# Nanobody changes against a 2Fe-2S ferredoxin-type domain-containing protein

The site on this 2Fe-2S ferredoxin-type domain-containing protein posed a problem of mixed chemistry. Carboxylates, histidines and an arginine lay among aliphatic side chains, so a binder had to cover nonpolar surface while giving polar groups partners to replace water.

Target sequence: MPTVVFHKDGQTHTGVVPDNANLVVRAGIRQFPFPHLRYECGMGKCAKCACRVLSGAEHLPPVNWKEKKQLGERIDAGYRLACQLWLDHDIELAQDVEAAAPREVVAAAEQR

Starting nanobody: QLQLVESGGGLVQAGGSLRLSCTASGRTLTMGWFRQGPGKEREFVASILWSVGSTYYADSVKGRFTISRDNAKNTLYLQMNSLKSEDTAVYYCAKLSRAPRPGRRVSVSDADVWGKGTRVTVSS

Predicted starting complex, target first:
């Protein structure tokens, strides 16, 4: 069962999810990372579920066309759509944490 | 690519202490130590979940070894106390793809990246 570390609004949330879990699906049924993860469509038709992947990107599938469309150049900064990810390895994610260095994500988010 | 460099190995008398260090070249989530004794397979020693500090230990080292990290130096540590001859091994720093849990045996296949190793010899 993968460990997920999720940084949001200066706070860090940690949980263990089933193999092949989708974090947006889980949030939709009020499981971790509910209520902290922002999402809307759940189908790659918007960018509301966008997260920056701080660790674990090497285990994710290649960026798909929906992600390319919604994220554009943010892909180069390590963004993915959480609704498009089915997790089978540990991952560290951030949402709404701007200007933060990967190690100091919490501190930088508090200065927003 | 992530690179891991161990240091701090050496010769120590039984009952003594030694601290190993591992400097990482980039951000990681789950880090750990493995070891390989003479004529043995590489085995799990300890792990840490970097962002939160949660730790997990093999039963053979629990209570004697402490894994820790220094976020500012991007360095993983293994403090080894009450050393025994059985602790003689090459110690490897590793980045793990999944954290160990009760009921799930950790194997070398869970490691994505290895350091070169540092030798620890415990003399009687």
């Amino acid at each position: 069962m993968p460990t997920v570390v999720f940084h949001k609004d200066g706070q860090t949330h940690t949980g263990v999810v089933p193999d092949n879990a989708n974090l947006v699906v889980r949030a939709g049924i009020r499981q971790f990372p509910f209520p902290h993860l922002r999402y809307e469509c759940g189908m790659g038709k918007c960018a509301k579920c966008a997260c920056r992947v701080l660790s674990g990107a090497e285990h994710l599938p290649p960026v798909n066309w929906k992600e390319k469309k919604q994220l554009g150049e943010r892909i180069d900064a390590g963004y993915r759509l959480a609704c498009q990810l089915w997790l089978d390895h540990d991952i560290e994610l951030a949402q709404d944490v701007e200007a933060a260095a990967p190690r100091e994500v919490v501190a930088a988010a508090e200065q927003r | 690519q992530l690179q891991l460099v161990e240091s701090g190995g050496g010769l120590v008398q039984a009952g003594g202490s030694l601290r190993l260090s591992c400097t990482a070249s980039g951000r990681t989530l789950t880090m750990g130590w493995f070891r390989q004794g003479p004529g043995k397979e590489r085995e799990f020693v300890a792990s840490i979940l970097w962002s939160v500090g949660s730790t997990y230990y093999a039963d053979s080292v629990k209570g004697r070894f402490t894994i820790s990290r220094d976020n500012a130096k991007n360095t993983l540590y293994l403090q080894m106390n009450s050393l025994k001859s059985e602790d003689t091994a090459v110690y490897y720093c590793a980045k793990l793809s999944r954290a160990p849990r009760p009921g799930r045996r950790v194997s070398v296949s869970d490691a994505d990246v290895w350091g070169k190793g540092t030798r620890v010899t415990v003399s009687s």

All structures and outcomes here were predicted by a model, and none was verified by measurement. Numbering is sequential along each chain, without an antibody scheme. The baseline was the best design at each point.

## G26E, K95S and D112L

The first candidate changed binder G26, which had no steady contact, along with K95 and D112. Both of these hydrogen-bonded to target H59 and lay near target E58, with which K95 formed a salt bridge. The predicted effect was a large loss of binding. No reliable pose emerged, possibly because both partners of that helical patch were gone.

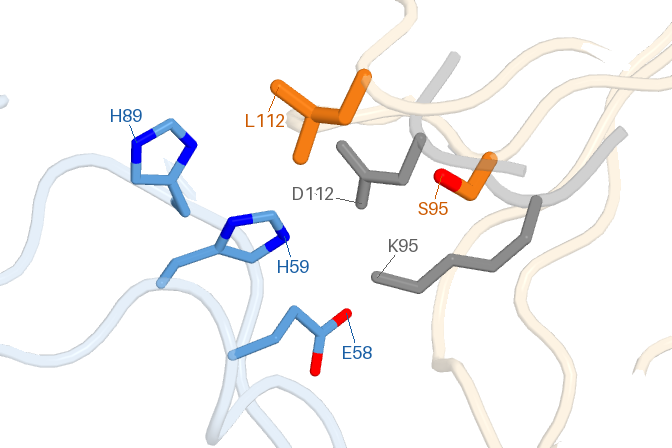
D112L and K95S near target E58, H59 and H89, with old side chains gray, new ones orange and target residues blue. The close-ups each come from a single predicted structure, whose polar contacts are dashed; only those that persist from model to model count as bonds in the text.

## W50D and A99N

Binder W50 had no lasting contact, while the A99 backbone hydrogen-bonded to target D90. The computed verdict was a probable, severe impairment. The model could not place this candidate with confidence, and neither change could be blamed separately.

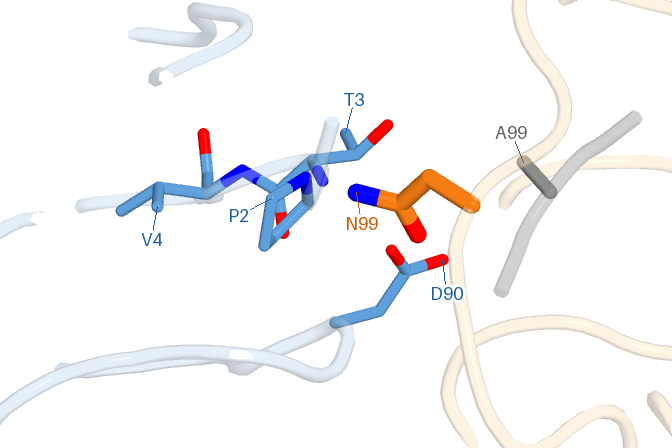
A99N laid onto the earlier pose, near target T3 and D90.

## A99S and R101S

These changes in the binder's CDR3 loop replaced A99, backbone-bonded to target D90, and R101, which lay against target M1 and bonded to its backbone. With both, predicted binding improved, and the candidate became the baseline. S99 kept the backbone bond and added hydrogen bonds to target T3 and D90, while S101 only grazed target M1 and V16. A small hydroxyl plausibly suited the polar groups around position 99, though neither change was tested alone.

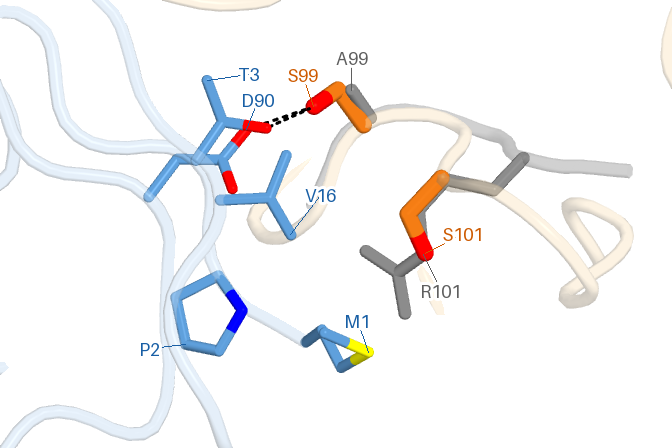
A99S and R101S with target M1, T3, V16 and D90.

## T28S, R98K and P102G

Binder T28 skimmed target S55, R98 paired with target D19 and rested on H89, and binder P102 had no steady partner. When these changes entered the baseline, modelled binding weakened. K98 kept both contacts and bonded to the target D88 backbone, while the other two positions behaved as before. Losses elsewhere, between binder R27 and target L54 and between binder K95 and target H59, may have mattered.

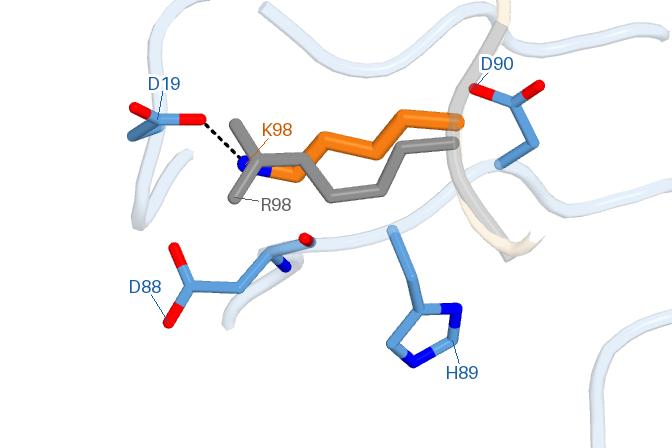
R98K near target D19, D88 and H89, with the old binder overlaid.

## R27V

Binder R27, in CDR1, lay against target L54, hydrogen-bonded to S55 and formed a salt bridge with E92. R27V was expected to improve binding and was carried forward. Valine only brushed target R103 and E104, but binder L29 gained a backbone bond to target S55, and S101 engaged target M1. Binder K95 and S99 lost their bonds to target H59 and T3, respectively. Removing a positive charge near target R103 may have been worth more than the salt bridge.

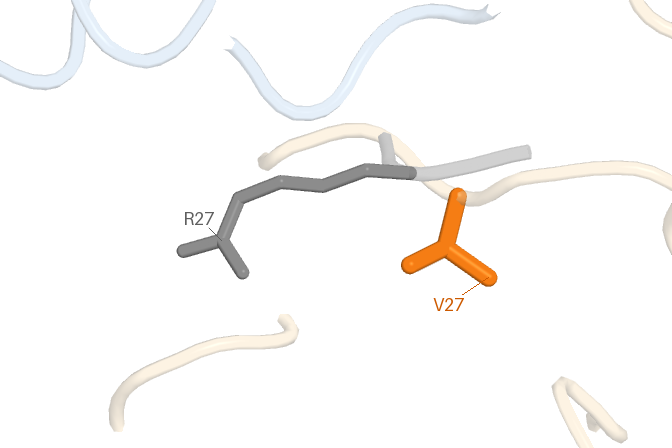
R27V with the old binder overlaid and no target residue close enough to draw.

## T28S

Binder T28 now rested on target E104. T28S yielded a binder predicted to grip about as firmly, so the baseline stayed. Serine lightly touched target S55 and E104, suggesting that the threonine methyl contributed little.

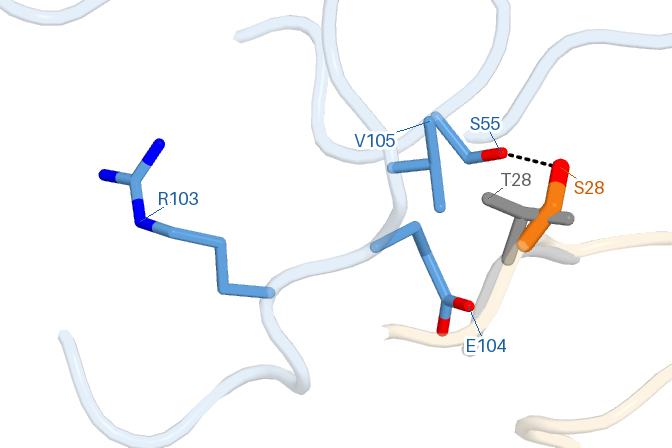
T28S beside target S55 and E104.

## S97Y

Binder S97 sat against target H59 and H89 and shared a backbone hydrogen bond with target D90. The S97Y candidate greatly reduced predicted binding. Tyrosine kept those contacts, binder R98 lost a bond to the target D88 backbone, and S99 regained target T3. The contacts hardly explained so large a drop, though the ring may have crowded the histidines.

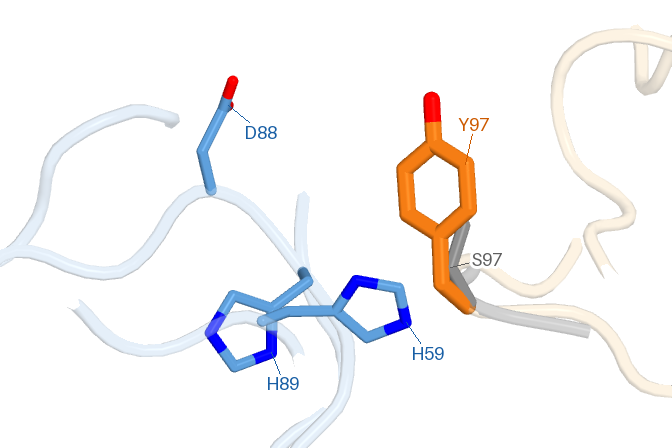
S97Y with target H59, D88 and H89.

## T28S, S97T and S99T

Binder T28 touched target E104, S97 met both target histidines, and S97 and S99 bonded to target D90. The model indicated a probable impairment. S28 grazed target S55 and E58, T97 lost target H89, and T99 switched its side-chain bond from target D90 to T3. Binder S101 also stopped resting on target M1. Branched side chains may have fitted this stretch less well.

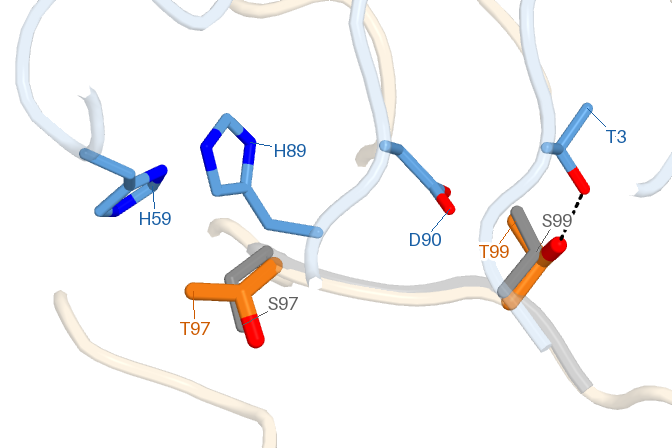
S97T and S99T with target T3, H59, H89 and D90.

## S51Q and K95Y

Binder S51 hydrogen-bonded to target E92, and K95 formed a salt bridge with target E58. With these changes, computed binding weakened sharply. No dependable pose was found, perhaps because two target carboxylates lost well-fitted partners together.

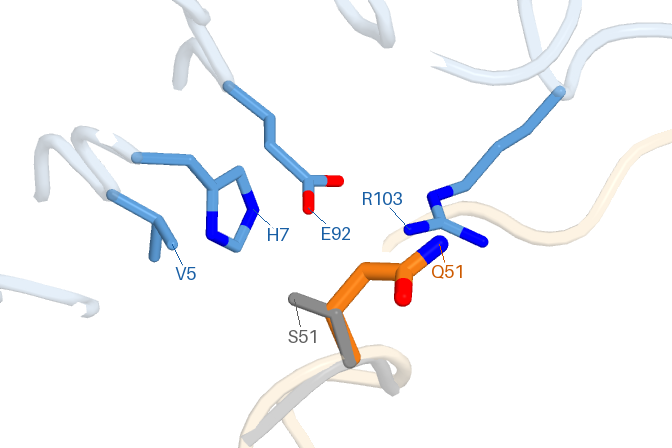
S51Q laid onto the earlier pose, near target V5, H7 and E92.

## S101G

Binder S101 lay against target M1 and bonded to its backbone. When S101G was introduced, predicted binding was essentially unchanged, and the baseline kept serine. Glycine made no steady contact, but binder R104 engaged target M1 and T3, apparently compensating.

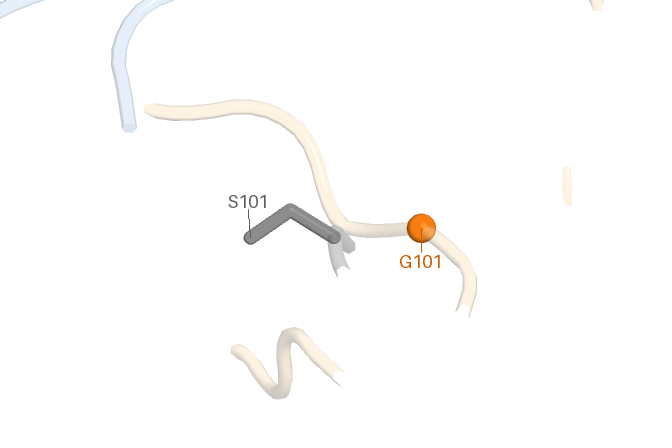
S101G with the old binder overlaid and no target residue near enough to show.

## V27Y, T28S and P102G

Binder V27 brushed target R103 and E104, T28 rested on that glutamate, and binder P102 grazed target M1. The combination was expected to improve binding and became the baseline. Y27 lay against target S55, E92 and R103 and hydrogen-bonded to E92. S28 skimmed target S55, and G102 had no steady partner.

Binder V52 gained contact with target V5, and S99 and S101 bonded to target T3, while packing with target I91 and bonds to the D88 and M1 backbones lapsed. A neutral ring with a hydroxyl plausibly suited a spot flanked by opposite charges. T28S alone had made little difference, but V27Y and P102G were not separated.

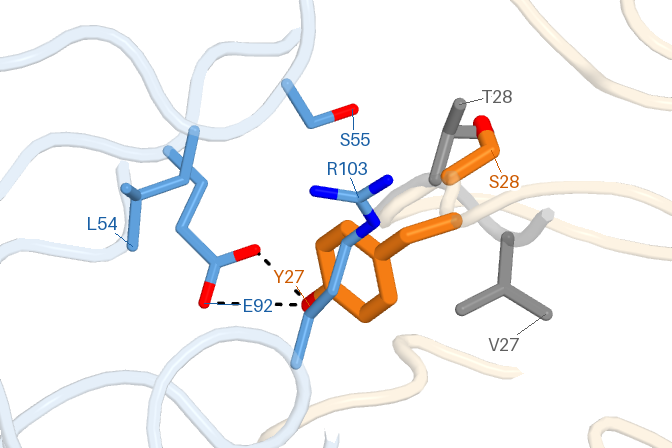
V27Y and T28S near target S55, E92 and R103, with the old binder overlaid.

## Y27R, S97T and S101R

Binder Y27 covered target S55, E92 and R103, S97 met target H59, H89 and D90, and S101 bonded to target T3. The changes yielded a binder modelled to grip far less firmly. R27 lay against the like-charged target R103, T97 lost target H89, and R101 rested on target T3 and V16. Charge repulsion may have contributed, as may binder R98 losing H89 too.

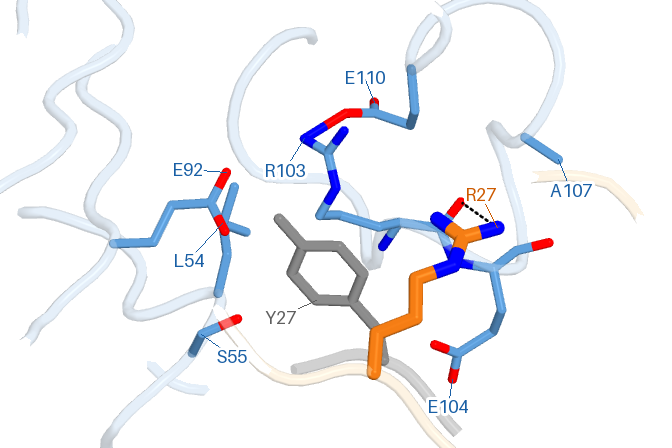
Y27R among target S55, E92, R103 and E104.

## Y27K and G102K

This candidate put lysines in place of binder Y27, bonded to target E92, and G102, which had no stable contact. The predicted result was much weaker binding. K27 touched only target R103, K102 found no partner, and binder V52 and S101 lost target V5 and T3, respectively. A cation again seemed ill suited to position 27, although G102K could have shared the blame.

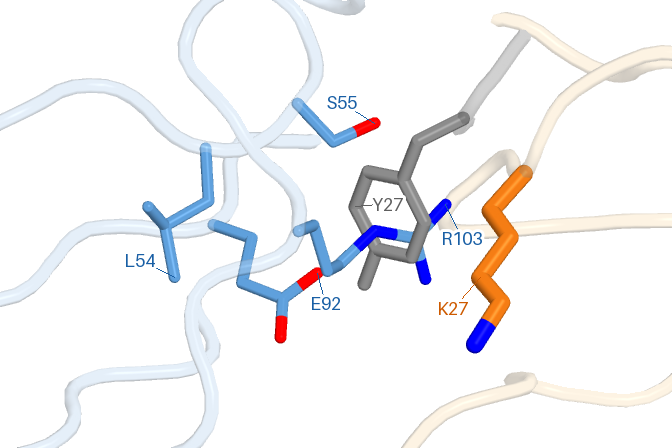
Y27K with target L54, S55, E92 and R103.

## Y27R

Here only binder Y27 changed, removing the ring that lay on target S55, E92 and R103. The prediction was a probable, large impairment. Arginine merely grazed target E104, and binder L29 lost its backbone bond to target S55 while gaining contact with D90 and I91. This isolated the preference for tyrosine over arginine, likely a matter of both packing and charge.

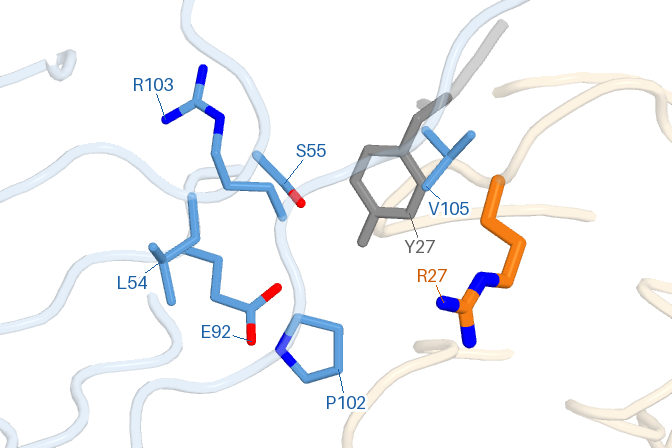
Y27R with target L54, S55, E92 and R103.

## D112S

Binder D112 hydrogen-bonded to target H59 while sitting near the like-charged target E58. With D112S, predicted binding fell steeply. Serine made no lasting contact, suggesting that the histidine bond had outweighed any repulsion between the acids.

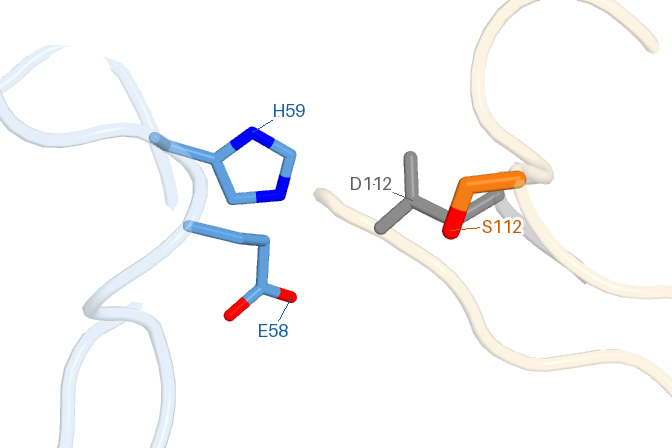
D112S beside target E58 and H59.

## L29R

Binder L29 lay on the target strand residues V5 and E92, and its backbone bonded to target S55. When L29R was introduced, modelled binding weakened drastically. The pose became uncertain, plausibly because a long, charged side chain could not replace leucine's nonpolar packing, even with acids nearby.

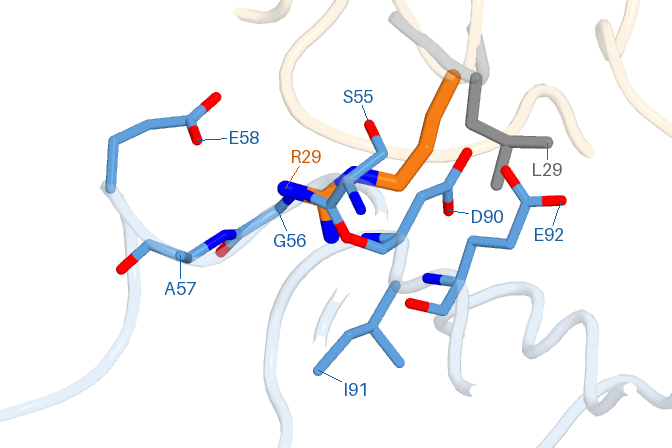
L29R laid onto the earlier pose, near target S55, E58, D90 and E92.

## Y27F, L29I and R98F

Binder Y27 bonded to target E92, L29 rested on target V5 and E92, and R98 engaged target D19 and H89. These changes were expected to weaken binding severely. No trustworthy pose resulted. The missing hydroxyl, altered branching or lost charge could each have been responsible.

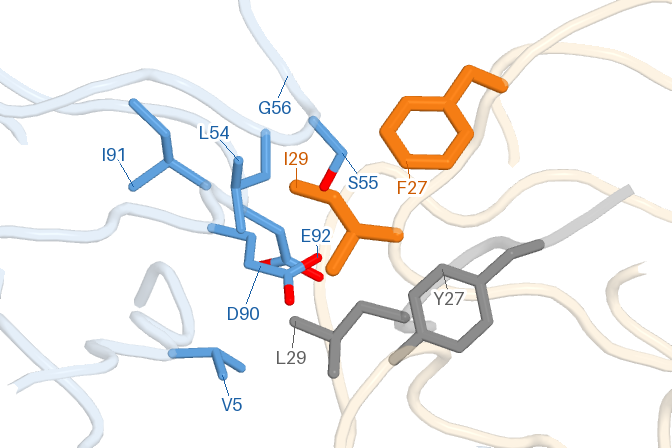
L29I and Y27F with target V5, S55 and E92.

## S51R, K95H and R104A

Binder S51 bonded to target E92, K95 paired with target E58, and binder R104 brushed target M1. The changes yielded a binder predicted to hold far less firmly. The model could not settle on a pose. As with S51Q and K95Y, enlarging position 51 or losing the lysine salt bridge may have been costly.

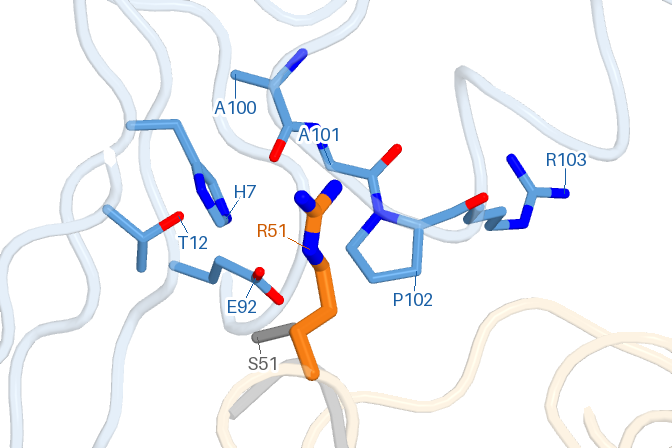
S51R laid onto the earlier pose, near target H7, E92 and R103.

## The resulting design and the target's preferences

The best design came from the V27Y, T28S and P102G candidate. Relative to the start it carried R27Y, T28S, A99S, R101S and P102G, and it was predicted to bind far better, with a confidently modelled interface.

Final sequence: QLQLVESGGGLVQAGGSLRLSCTASGYSLTMGWFRQGPGKEREFVASILWSVGSTYYADSVKGRFTISRDNAKNTLYLQMNSLKSEDTAVYYCAKLSRSPSGGRRVSVSDADVWGKGTRVTVSS

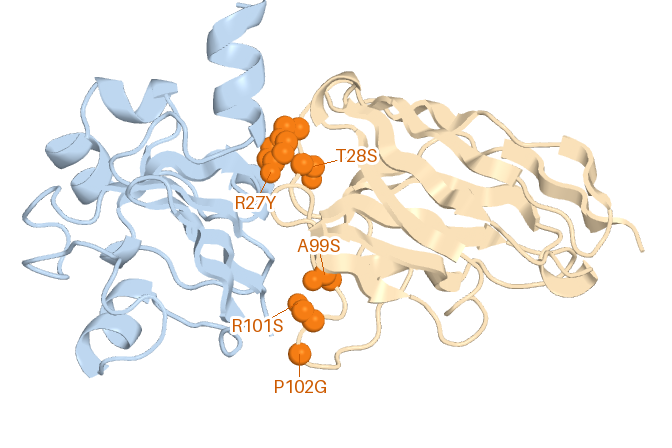
The final complex, with the target pale blue, the binder pale orange and side chains differing from the start as orange spheres.

The predictions favored tyrosine at binder position 27, against target E92 and R103, and leucine at 29, on target V5. Small hydroxyl residues carried the polar center: binder T30, S97 and S99 bonded to target D90, and binder S51 to target E92. Around them, binder K95, R98 and D112 met target E58, D19 and H59, respectively, although only D112 was tested alone. Binder positions 28 and 101 tolerated smaller residues.

The predictions disfavored positive charge at binder 27 or 29, a bulky ring at 97, and serine in place of D112. Candidates that both enlarged S51 and replaced K95 also fared badly. Despite the site's carboxylates, the model preferred well-placed neutral hydrogen-bond donors to additional cations.